Mutations in a minibinder against a bacterial GAF domain-containing protein

The target is a bacterial GAF domain-containing protein, with the sequence: MDHKEGSTLATVFEKLKQPEPNWQQLLEDIISGFDCTTGTIHFLDQDTSLLQLQAHKGIPPFLIPKLSTIPIGKGMAGIAAERKEAVEMCNLQTDSSGVARPAAKETKVEGSIAAPMLLDGKLYGTLGIAKPVPYDFTEEERNDLLKIGEEMSRVLATR

The starting minibinder is: SVRFSLIVEIRPAPDGRGRAYHFVIRDQDGNEQVKDATDADFGGVLSDEEAELLVRFAGFFIFN

Predicted starting complex, target first:
């Protein structure tokens, strides 16, 4: 039983009852609750249809400029937004030989998931978390993350 | 949920300064998004540690 996940997620849901939550602290609680090390929150700019970075944790500073604005359909977050479904990265492969190679071997090297923030079918943003070990998120974990995204969307919809 | 693969190929940059990367994200139907990048796109020659972190986080950002 994951005692840490249960108690931390209850705290997340309590904080989401507030009209103006601290989004950075909320992200850190979410990351901890899923035993992850990394995460992002992006809010959808309804006028431009671009996902704008709202909070982040565990990402090297030199990469932050590349995460600041994400078009729908691009990368994990953009695909989650476009498809309105959670997206998991199943494997990560590298080839450091300096020569392009055919048909790279698929392996699962770390667990990451991006969830759309949806309320009544409307997109409000994306929530991403990751850990640096191979991991398949369970159906319960995915559903919890989607539920958190729904409550975040409810906060955004009422301001 | 949908599942994607990230494939990265790394070689020396054409100008001899740092690394060049070929990133492919592929869905389960075989559709691909492709992006090429170099260390220069991130401010200059990256250390080995920085390059490892770039590859680790590429799924989050590289296709913007």
């Amino acid at each position: 039983m994951d005692h840490k996940e249960g108690s931390t997620l209850a705290t997340v849901f309590e904080k989401l009852k507030q009209p103006e939550p601290n989004w950075q602290q909320l992200l850190e609680d979410i990351i901890s609750g899923f035993d992850c090390t990394t995460g992002t929150i992006h809010f959808l700019d309804q006028d431009t249809s671009l996902l704008q970075l709202q909070a982040h944790k565990g990402i090297p500073p030199f990469l932050i400029p590349k995460l600041s604005t994400i078009p729908i359909g691009k990368g994990m977050a953009g695909i989650a937004a476009e498809r309105k479904e959670a997206v998991e990265m199943c494997n990560l492969q590298t080839d450091s030989s300096g020569v392009a190679r055919p048909a790279a071997k698929e392996t699962k090297v770390e667990g990451s998931i991006a969830a759309p923030m949806l309320l009544d079918g409307k997109l409000y943003g994306t929530l991403g978390i990751a850990k640096p070990v191979p991991y398949d998120f369970t159906e319960e974990e995915r559903n919890d993350l989607l539920k958190i995204g729904e409550e975040m969307s409810r906060v955004l919809a009422t301001r | 949920s949908v599942r994607f693969s990230l494939i990265v190929e790394i070689r020396p940059a054409p100008d001899g300064r740092g690394r060049a990367y070929h990133f492919v994200i592929r869905d389960q139907d075989g559709n691909e998004q492709v992006k090429d990048a170099t260390d220069a796109d991130f401010g200059g020659v990256l250390s080995d540690e920085e390059a490892e972190l770039l590859v680790r986080f590429a799924g989050f950002f590289i296709f913007n």

All structures here are computed, and each reported effect comes from a prediction model's rating of the interface, not from a measurement.

The first mutant carries Ile10→Val, and the verdict is improved predicted binding. Ile10, on the binder's first strand, only grazes target Asp95, Ser96 and Ser97, and valine makes no lasting contact. Binder Phe60 gains target Leu67 while other contacts disappear, so the structure offers no clear explanation. This mutant becomes the template, the best design so far, on which further mutations are made and judged.

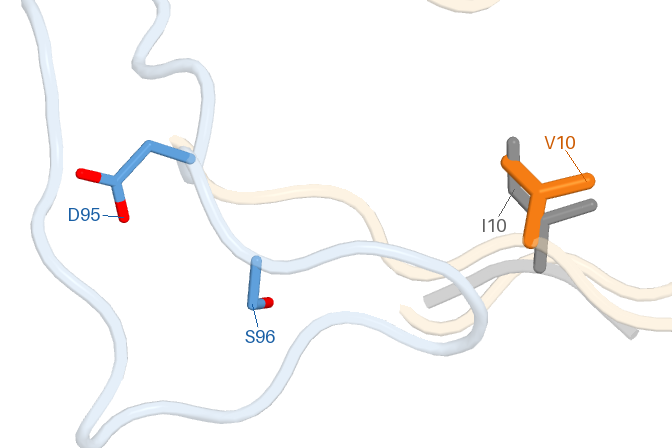
Ile10→Val beside target Asp95 and Ser96, with the old side chain gray, the new one orange and target residues blue. These views use one predicted model apiece and draw its polar contacts as dashes; the text goes by what most predictions agree on, which may be fewer bonds.

The Phe63→Ala mutant parallels the template in predicted binding. Alanine in this binder loop still rests against target Lys74, as the ring does, which suggests that the ring is dispensable. The template stays.

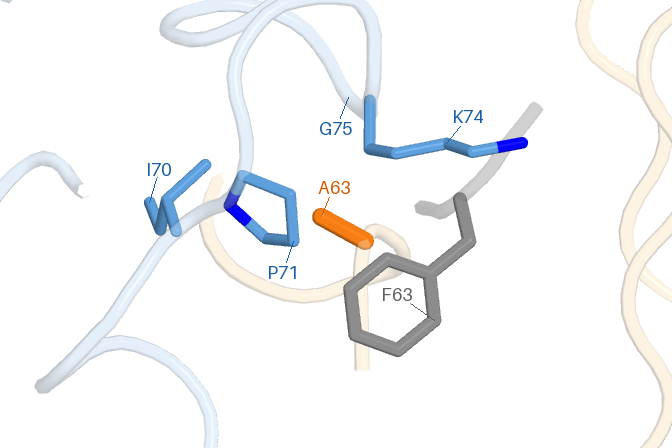
Phe63→Ala near target Ile70, Pro71, Lys74 and Gly75.

Together, Val2→Tyr, Gly59→Leu and Asn64→Met leave modelled binding unchanged. Tyr2 keeps the first strand's backbone hydrogen bonds to target Ala86 and Glu88, while its packing moves from Glu85 to Arg83. Leu59, in the binder's helix, reaches target Met89, Asn91 and Ser112, and the terminal Met64 meets target Lys66 and Pro71. The added packing brings no net benefit, and none of the mutations is kept.

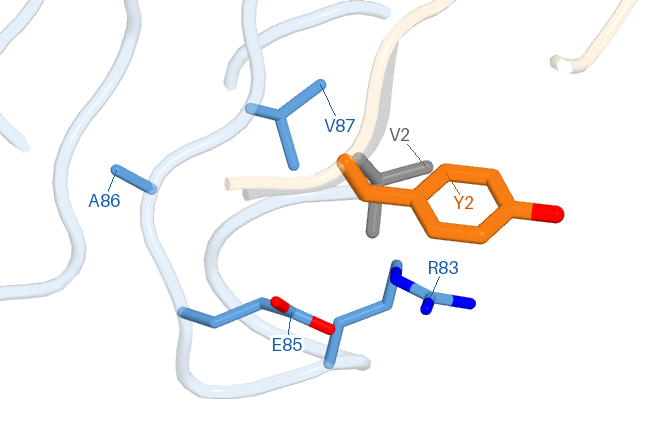
Val2→Tyr with target Arg83, Glu85, Ala86 and Val87.

The combination of Phe42→Val, Glu50→Lys and Ile62→Tyr is neutral for predicted binding. Shrinking binder loop residue 42 gives up target Phe62 and Leu63 but retains Lys66. Helix residue 50 lies against target Phe62 with either charge, and Tyr62 on the binder picks up target Lys74. Gains may offset losses, and the template stands.

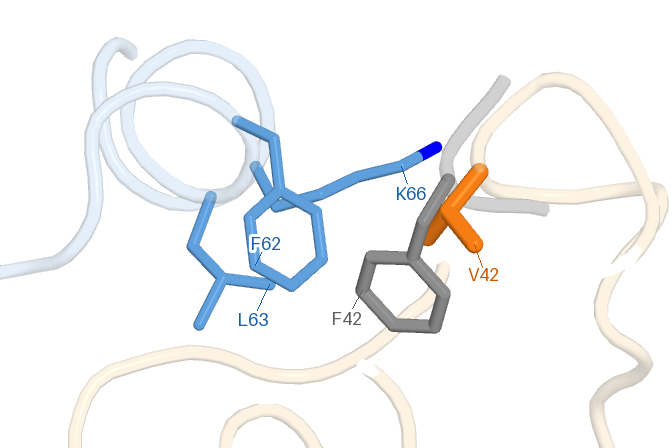
Phe42→Val with target Phe62, Leu63 and Lys66.

Ser1→Leu with Arg26→His is predicted to weaken binding, and the pair is dropped. Leucine at the binder's N-terminus gains packing on target Arg142 and a backbone hydrogen bond to Glu85, but loses serine's hydrogen bond to Glu88. Binder residue 26, on the second strand, has no persistent contact in either form. The lost hydroxyl is a plausible cause, though neither mutation is tested alone.

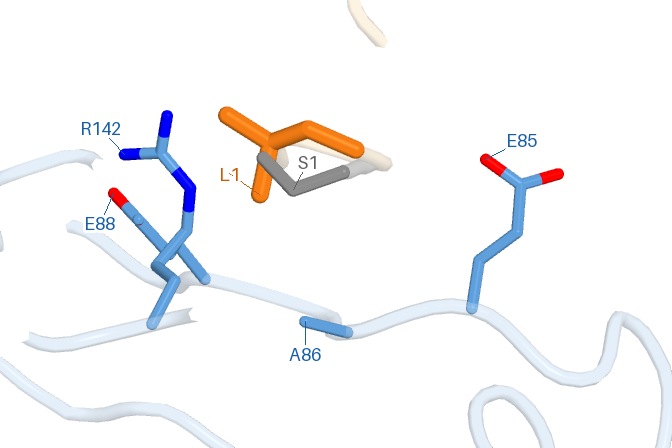
Ser1→Leu among target Glu85, Ala86, Glu88 and Arg142.

For Leu53→Phe with Gly59→Pro, both in the binder's helix, the computed verdict is unchanged binding. Phe53 keeps target Pro60 and adds Leu63, while Pro59 settles against target Met76 and Met89. The binder shifts, however, and its Phe57 leaves target Ile59, Pro60 and Leu63 for Ala130. This looks like an even trade, and the template is retained.

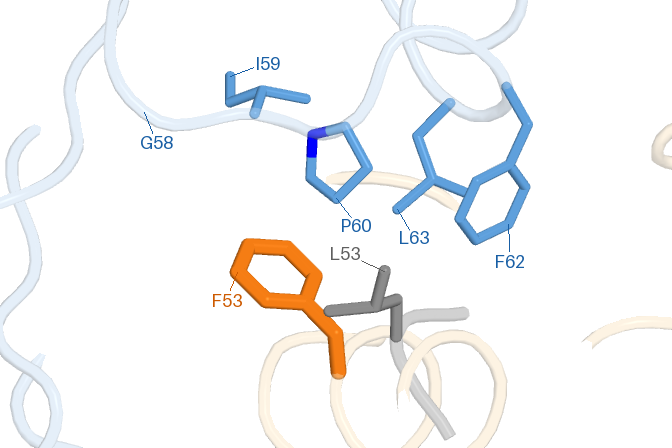
Leu53→Phe near target Ile59, Pro60, Phe62 and Leu63.

The Glu9→Leu mutant matches the template in predicted binding and is set aside. The first-strand glutamate only brushes target Pro102, whereas leucine packs against target Ala104. Other contacts form too, but binder Phe61 and Phe63 release target Lys66 and Lys74, perhaps cancelling any gain.

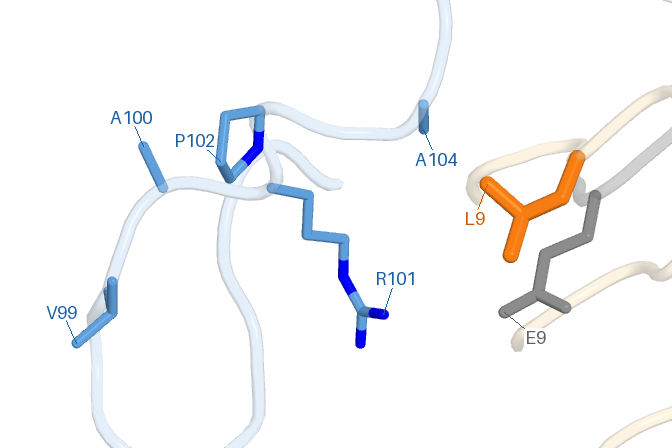
Glu9→Leu near target Val99, Arg101, Pro102 and Ala104.

Val2→Ile with Phe4→Leu strengthens predicted binding. Both sit where the binder's first strand pairs with a target strand, and both keep their backbone hydrogen bonds. Ile2 adds target Arg83 and Val87, while Leu4 holds target Ile79, Val87 and Met89 and adds Met76. The pairing also extends, with binder Leu6 bonding to the backbone of target Asn91. These aliphatic side chains probably let the strands sit together better, although their contributions cannot be separated. This is the new template.

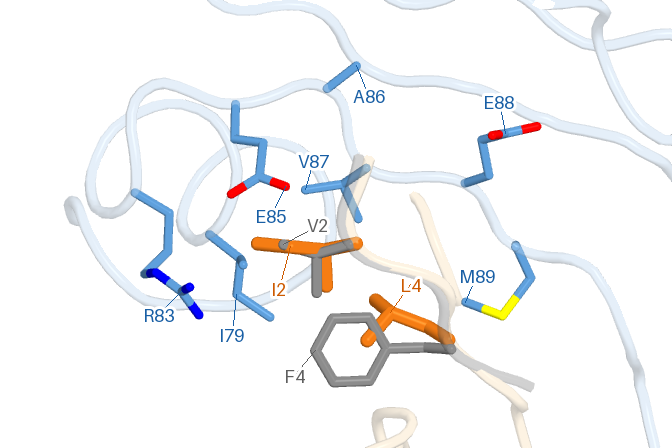
Phe4→Leu and Val2→Ile with target Ile79, Arg83, Val87 and Met89.

Combining Leu4→Ile, Phe42→Arg and Leu46→Met is unfavorable for modelled binding, so the template stays. Ile4 loses target Ile79, and Met46 in the binder's loop hardly reaches target Phe62, which leucine packs against. Arg42 touches target Phe62 but abandons the ring's packing on Leu63 and Lys66, and puts a positive charge near that lysine. Repulsion and looser packing could both contribute.

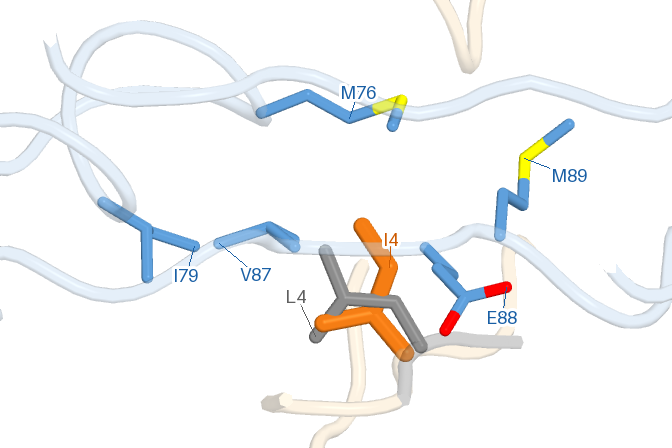
Leu4→Ile with target Met76, Ile79, Val87 and Met89.

Arg3→Trp, Arg19→Lys and Val55→Leu are together predicted to weaken binding and are not kept. On the first strand, tryptophan forfeits arginine's salt bridges to target Glu88 and Asp136 and its packing on Cys90. Helix residue 55 swaps packing on target Leu92 for a backbone hydrogen bond to Asn91, and binder residue 19 stays out of contact. Binder Leu6 also changes backbone partners, so disturbed strand pairing may add to the cost of the lost charge.

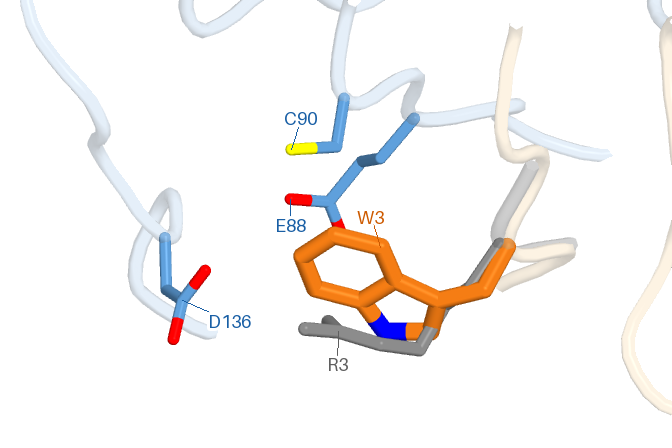
Arg3→Trp with target Glu88, Cys90 and Asp136.

The verdict on Ile2→Phe, Leu6→Phe and Glu50→Arg is unchanged predicted binding. Both rings preserve the packing and backbone bonds of the strand residues they replace, with Phe2 adding target Ile79, and Arg50 still lies on target Phe62. The binder's helix sheds some contacts. There seems to be room for aromatics at these strand positions, but the template is unaltered.

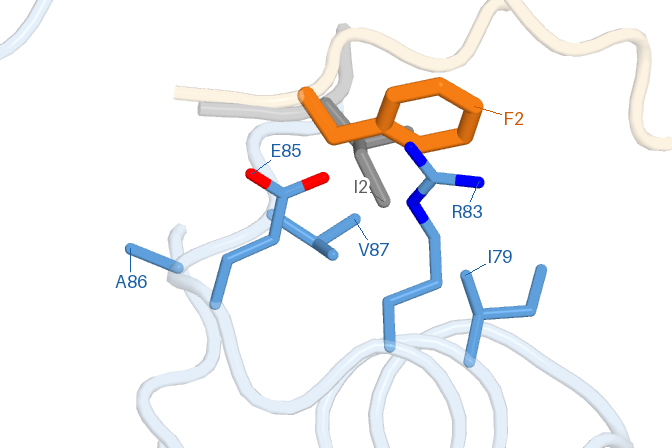
Ile2→Phe with target Ile79, Arg83, Glu85 and Val87.

The mutant with Ile7→Thr and Leu53→Gln is level with the template in computed binding and does not replace it. Thr7 largely withdraws from target Gln93, while Gln53 packs against target Pro60 as leucine does. Neither binder position appears to demand a hydrophobic side chain.

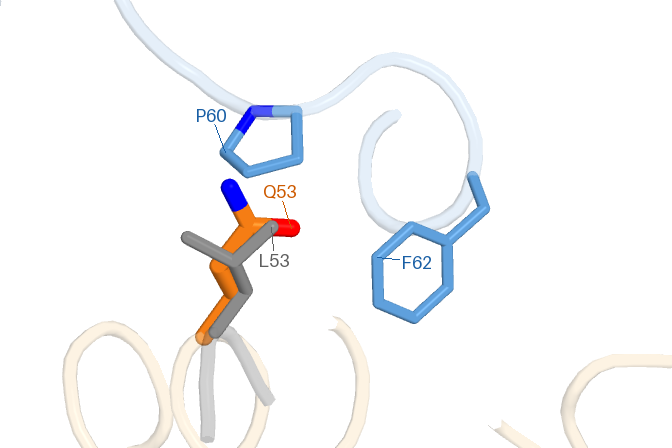
Leu53→Gln beside target Pro60 and Phe62.

Arg3→Asn, Gly59→Trp and Asn64→Met jointly weaken predicted binding and are discarded. Asn3 keeps target Cys90 but loses the salt bridges to Glu88 and Asp136. Trp59 brings a bulky ring against target Met76, Met89, Ser112 and Ala130, and Met64 gives up a hydrogen bond to the backbone of target Lys66. Binder Arg3 has now been replaced in two poorer mutants, which hints at its value without isolating it.

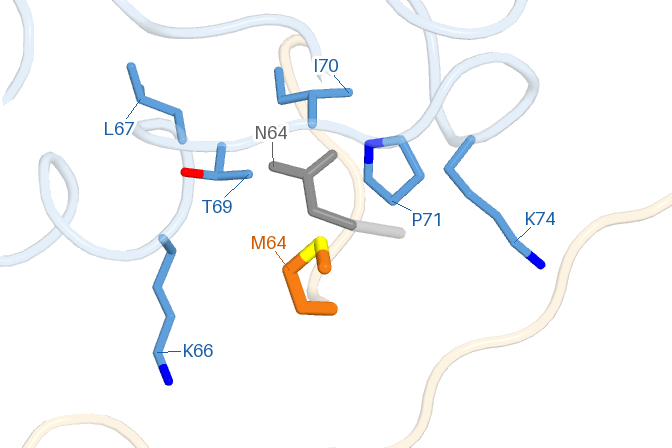
Asn64→Met near target Lys66, Ile70, Pro71 and Lys74.

Ile7→Glu with Phe61→Tyr is neutral for modelled binding, leaving the template in place. Glu7 loses touch with target Gln93. In the binder's helix, Tyr61 keeps target Leu67 but exchanges Leu63 and Lys66 for Thr40 and Ile59, so the ring apparently finds a comparable seat despite its hydroxyl.

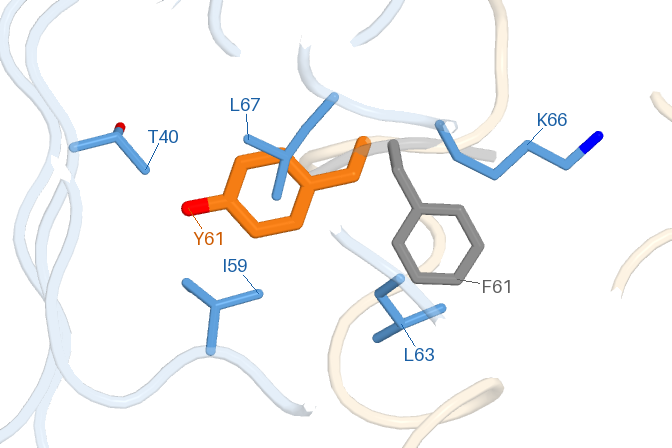
Phe61→Tyr with target Thr40, Ile59, Leu63, Lys66 and Leu67.

Gly59→Pro alone is predicted to leave binding unchanged and is not carried forward. Where glycine skims target Met76 and Met89, proline packs against both and forms a backbone hydrogen bond with Met76. Binder Arg56 loses its packing on target Glu110, which may balance the gain.

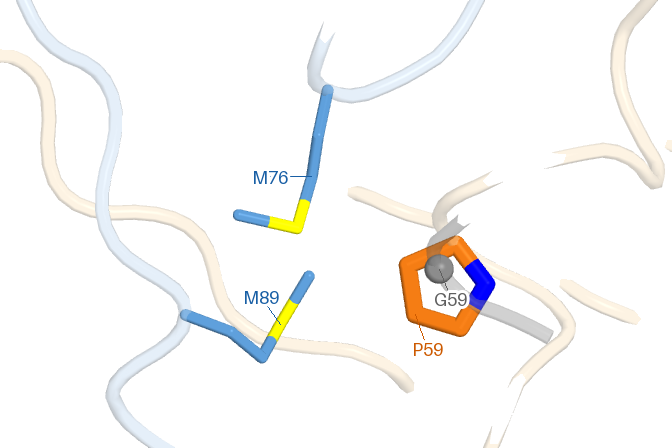
Gly59→Pro beside target Met76 and Met89.

For Val10→Ile, Ile25→Leu and Leu53→Gln, the verdict is improved predicted binding, and this mutant becomes the template. The restored Ile10 now packs against target Thr94, Ser96 and Val99 and pairs with the backbone of Asp95. Leu25, on the second strand, adds target Met89 to Gly75, while Gln53, seen earlier in a neutral pair, keeps target Pro60. Since valine is preferred at binder position 10 in the starting design, any benefit of isoleucine presumably depends on context, perhaps the extended strand pairing. No single mutation can take the credit.

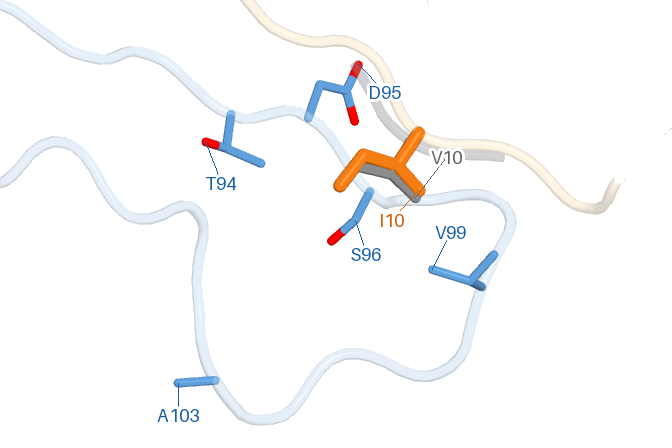
Val10→Ile with target Thr94, Asp95, Ser96 and Val99.

The single Leu4→Ile mutant parallels the template in predicted binding, and leucine stays. Isoleucine loses target Ile79 and the backbone bond to Asn91, but retains Met76, Val87 and Met89, which seems sufficient. Although the template differs, this points to Phe42→Arg or Leu46→Met as the likelier trouble in the earlier mutant containing Ile4.

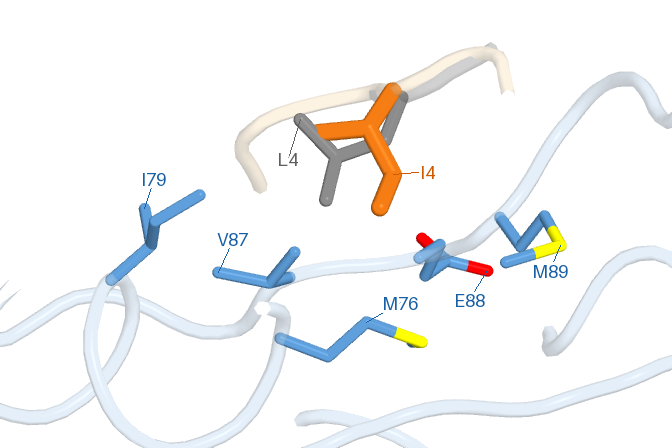
Leu4→Ile among target Met76, Ile79, Val87, Glu88 and Met89.

Ile7→Asn with Phe60→Asn leaves modelled binding unchanged, and the template holds. Asn7 replaces packing on target Gln93 with a hydrogen bond to it. In the binder's helix, Asn60 gives up the ring's packing on target Met76 and Ser112 and only skims Leu67, Ile70 and Met76. Either the ring contributes little or the new polar contacts make up for it.

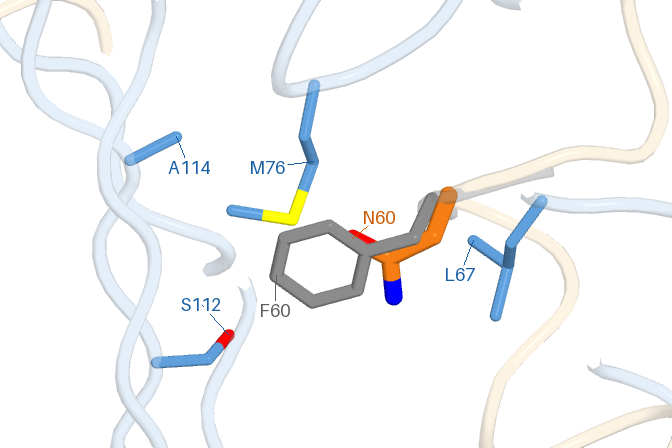
Phe60→Asn with target Leu67, Met76, Ser112 and Ala114.

The set Leu4→Tyr, Gln33→Arg and Gln53→Phe is unfavorable for predicted binding and is dropped. Tyr4 brings a hydroxyl to a hydrophobic patch and loses target Met76 and the backbone bond to Asn91. Arg33, on the third strand, loses glutamine's hydrogen bonds to the backbone of target Gly73 and Gly75. Phe53 spreads over target Gly58, Ile59, Pro60 and Leu63, and the binder moves. Phe53 and a shift also occur in an earlier neutral mutant, so suspicion falls more on binder positions 4 and 33.

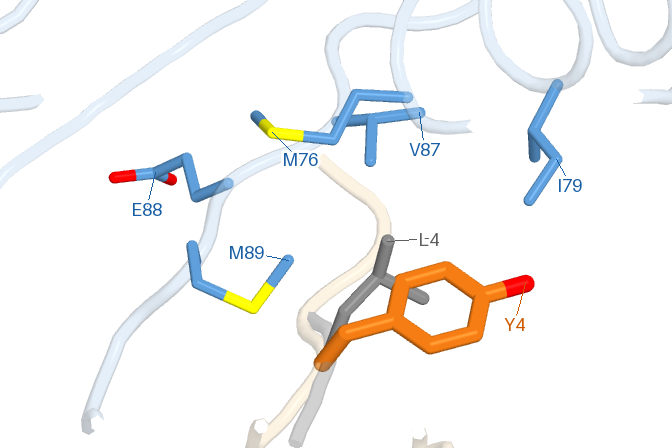
Leu4→Tyr with target Met76, Ile79, Val87 and Met89.

The best design overall differs from the start by Val2→Ile, Phe4→Leu, Ile25→Leu and Leu53→Gln. It is predicted to bind far better than the start, with a confidently modelled interface, and its sequence is: SIRLSLIVEIRPAPDGRGRAYHFVLRDQDGNEQVKDATDADFGGVLSDEEAEQLVRFAGFFIFN

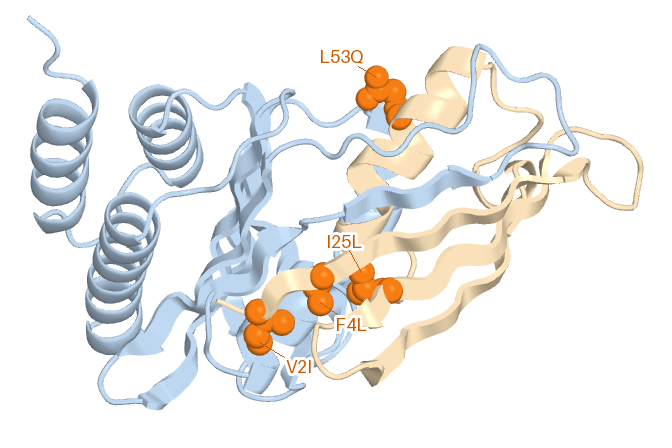
The final complex, with the target pale blue, the binder pale orange and the side chains that differ from the start as orange spheres.

The predictions favor a binder whose first strand pairs with the target backbone from Ala86 through Asp95. Binder position 4 does best with leucine or isoleucine against target Met76, Val87 and Met89, while positions 2 and 6 accept aliphatic or aromatic side chains. With that pairing in place, binder Ile10 and Leu25 add packing on target Val99 and Met89, respectively. A second patch sets binder Phe42, Leu46, Phe57 and Phe61 against target Pro60, Phe62, Leu63 and Leu67, and appears to suit hydrophobic side chains. Binder positions 7, 50, 53, 60 and 63 tolerate quite different chemistry in the mutants tried.

The predictions also favor keeping binder Ser1 and Arg3 near target Glu88, and binder Gln33 against the backbone of target Gly73 and Gly75. They argue against an aromatic ring at binder position 4 and a positive charge at position 42, beside target Lys66, though all these cautions are inferred from combined mutations. Extra bulk alone, as at binder position 59, brings no predicted gain.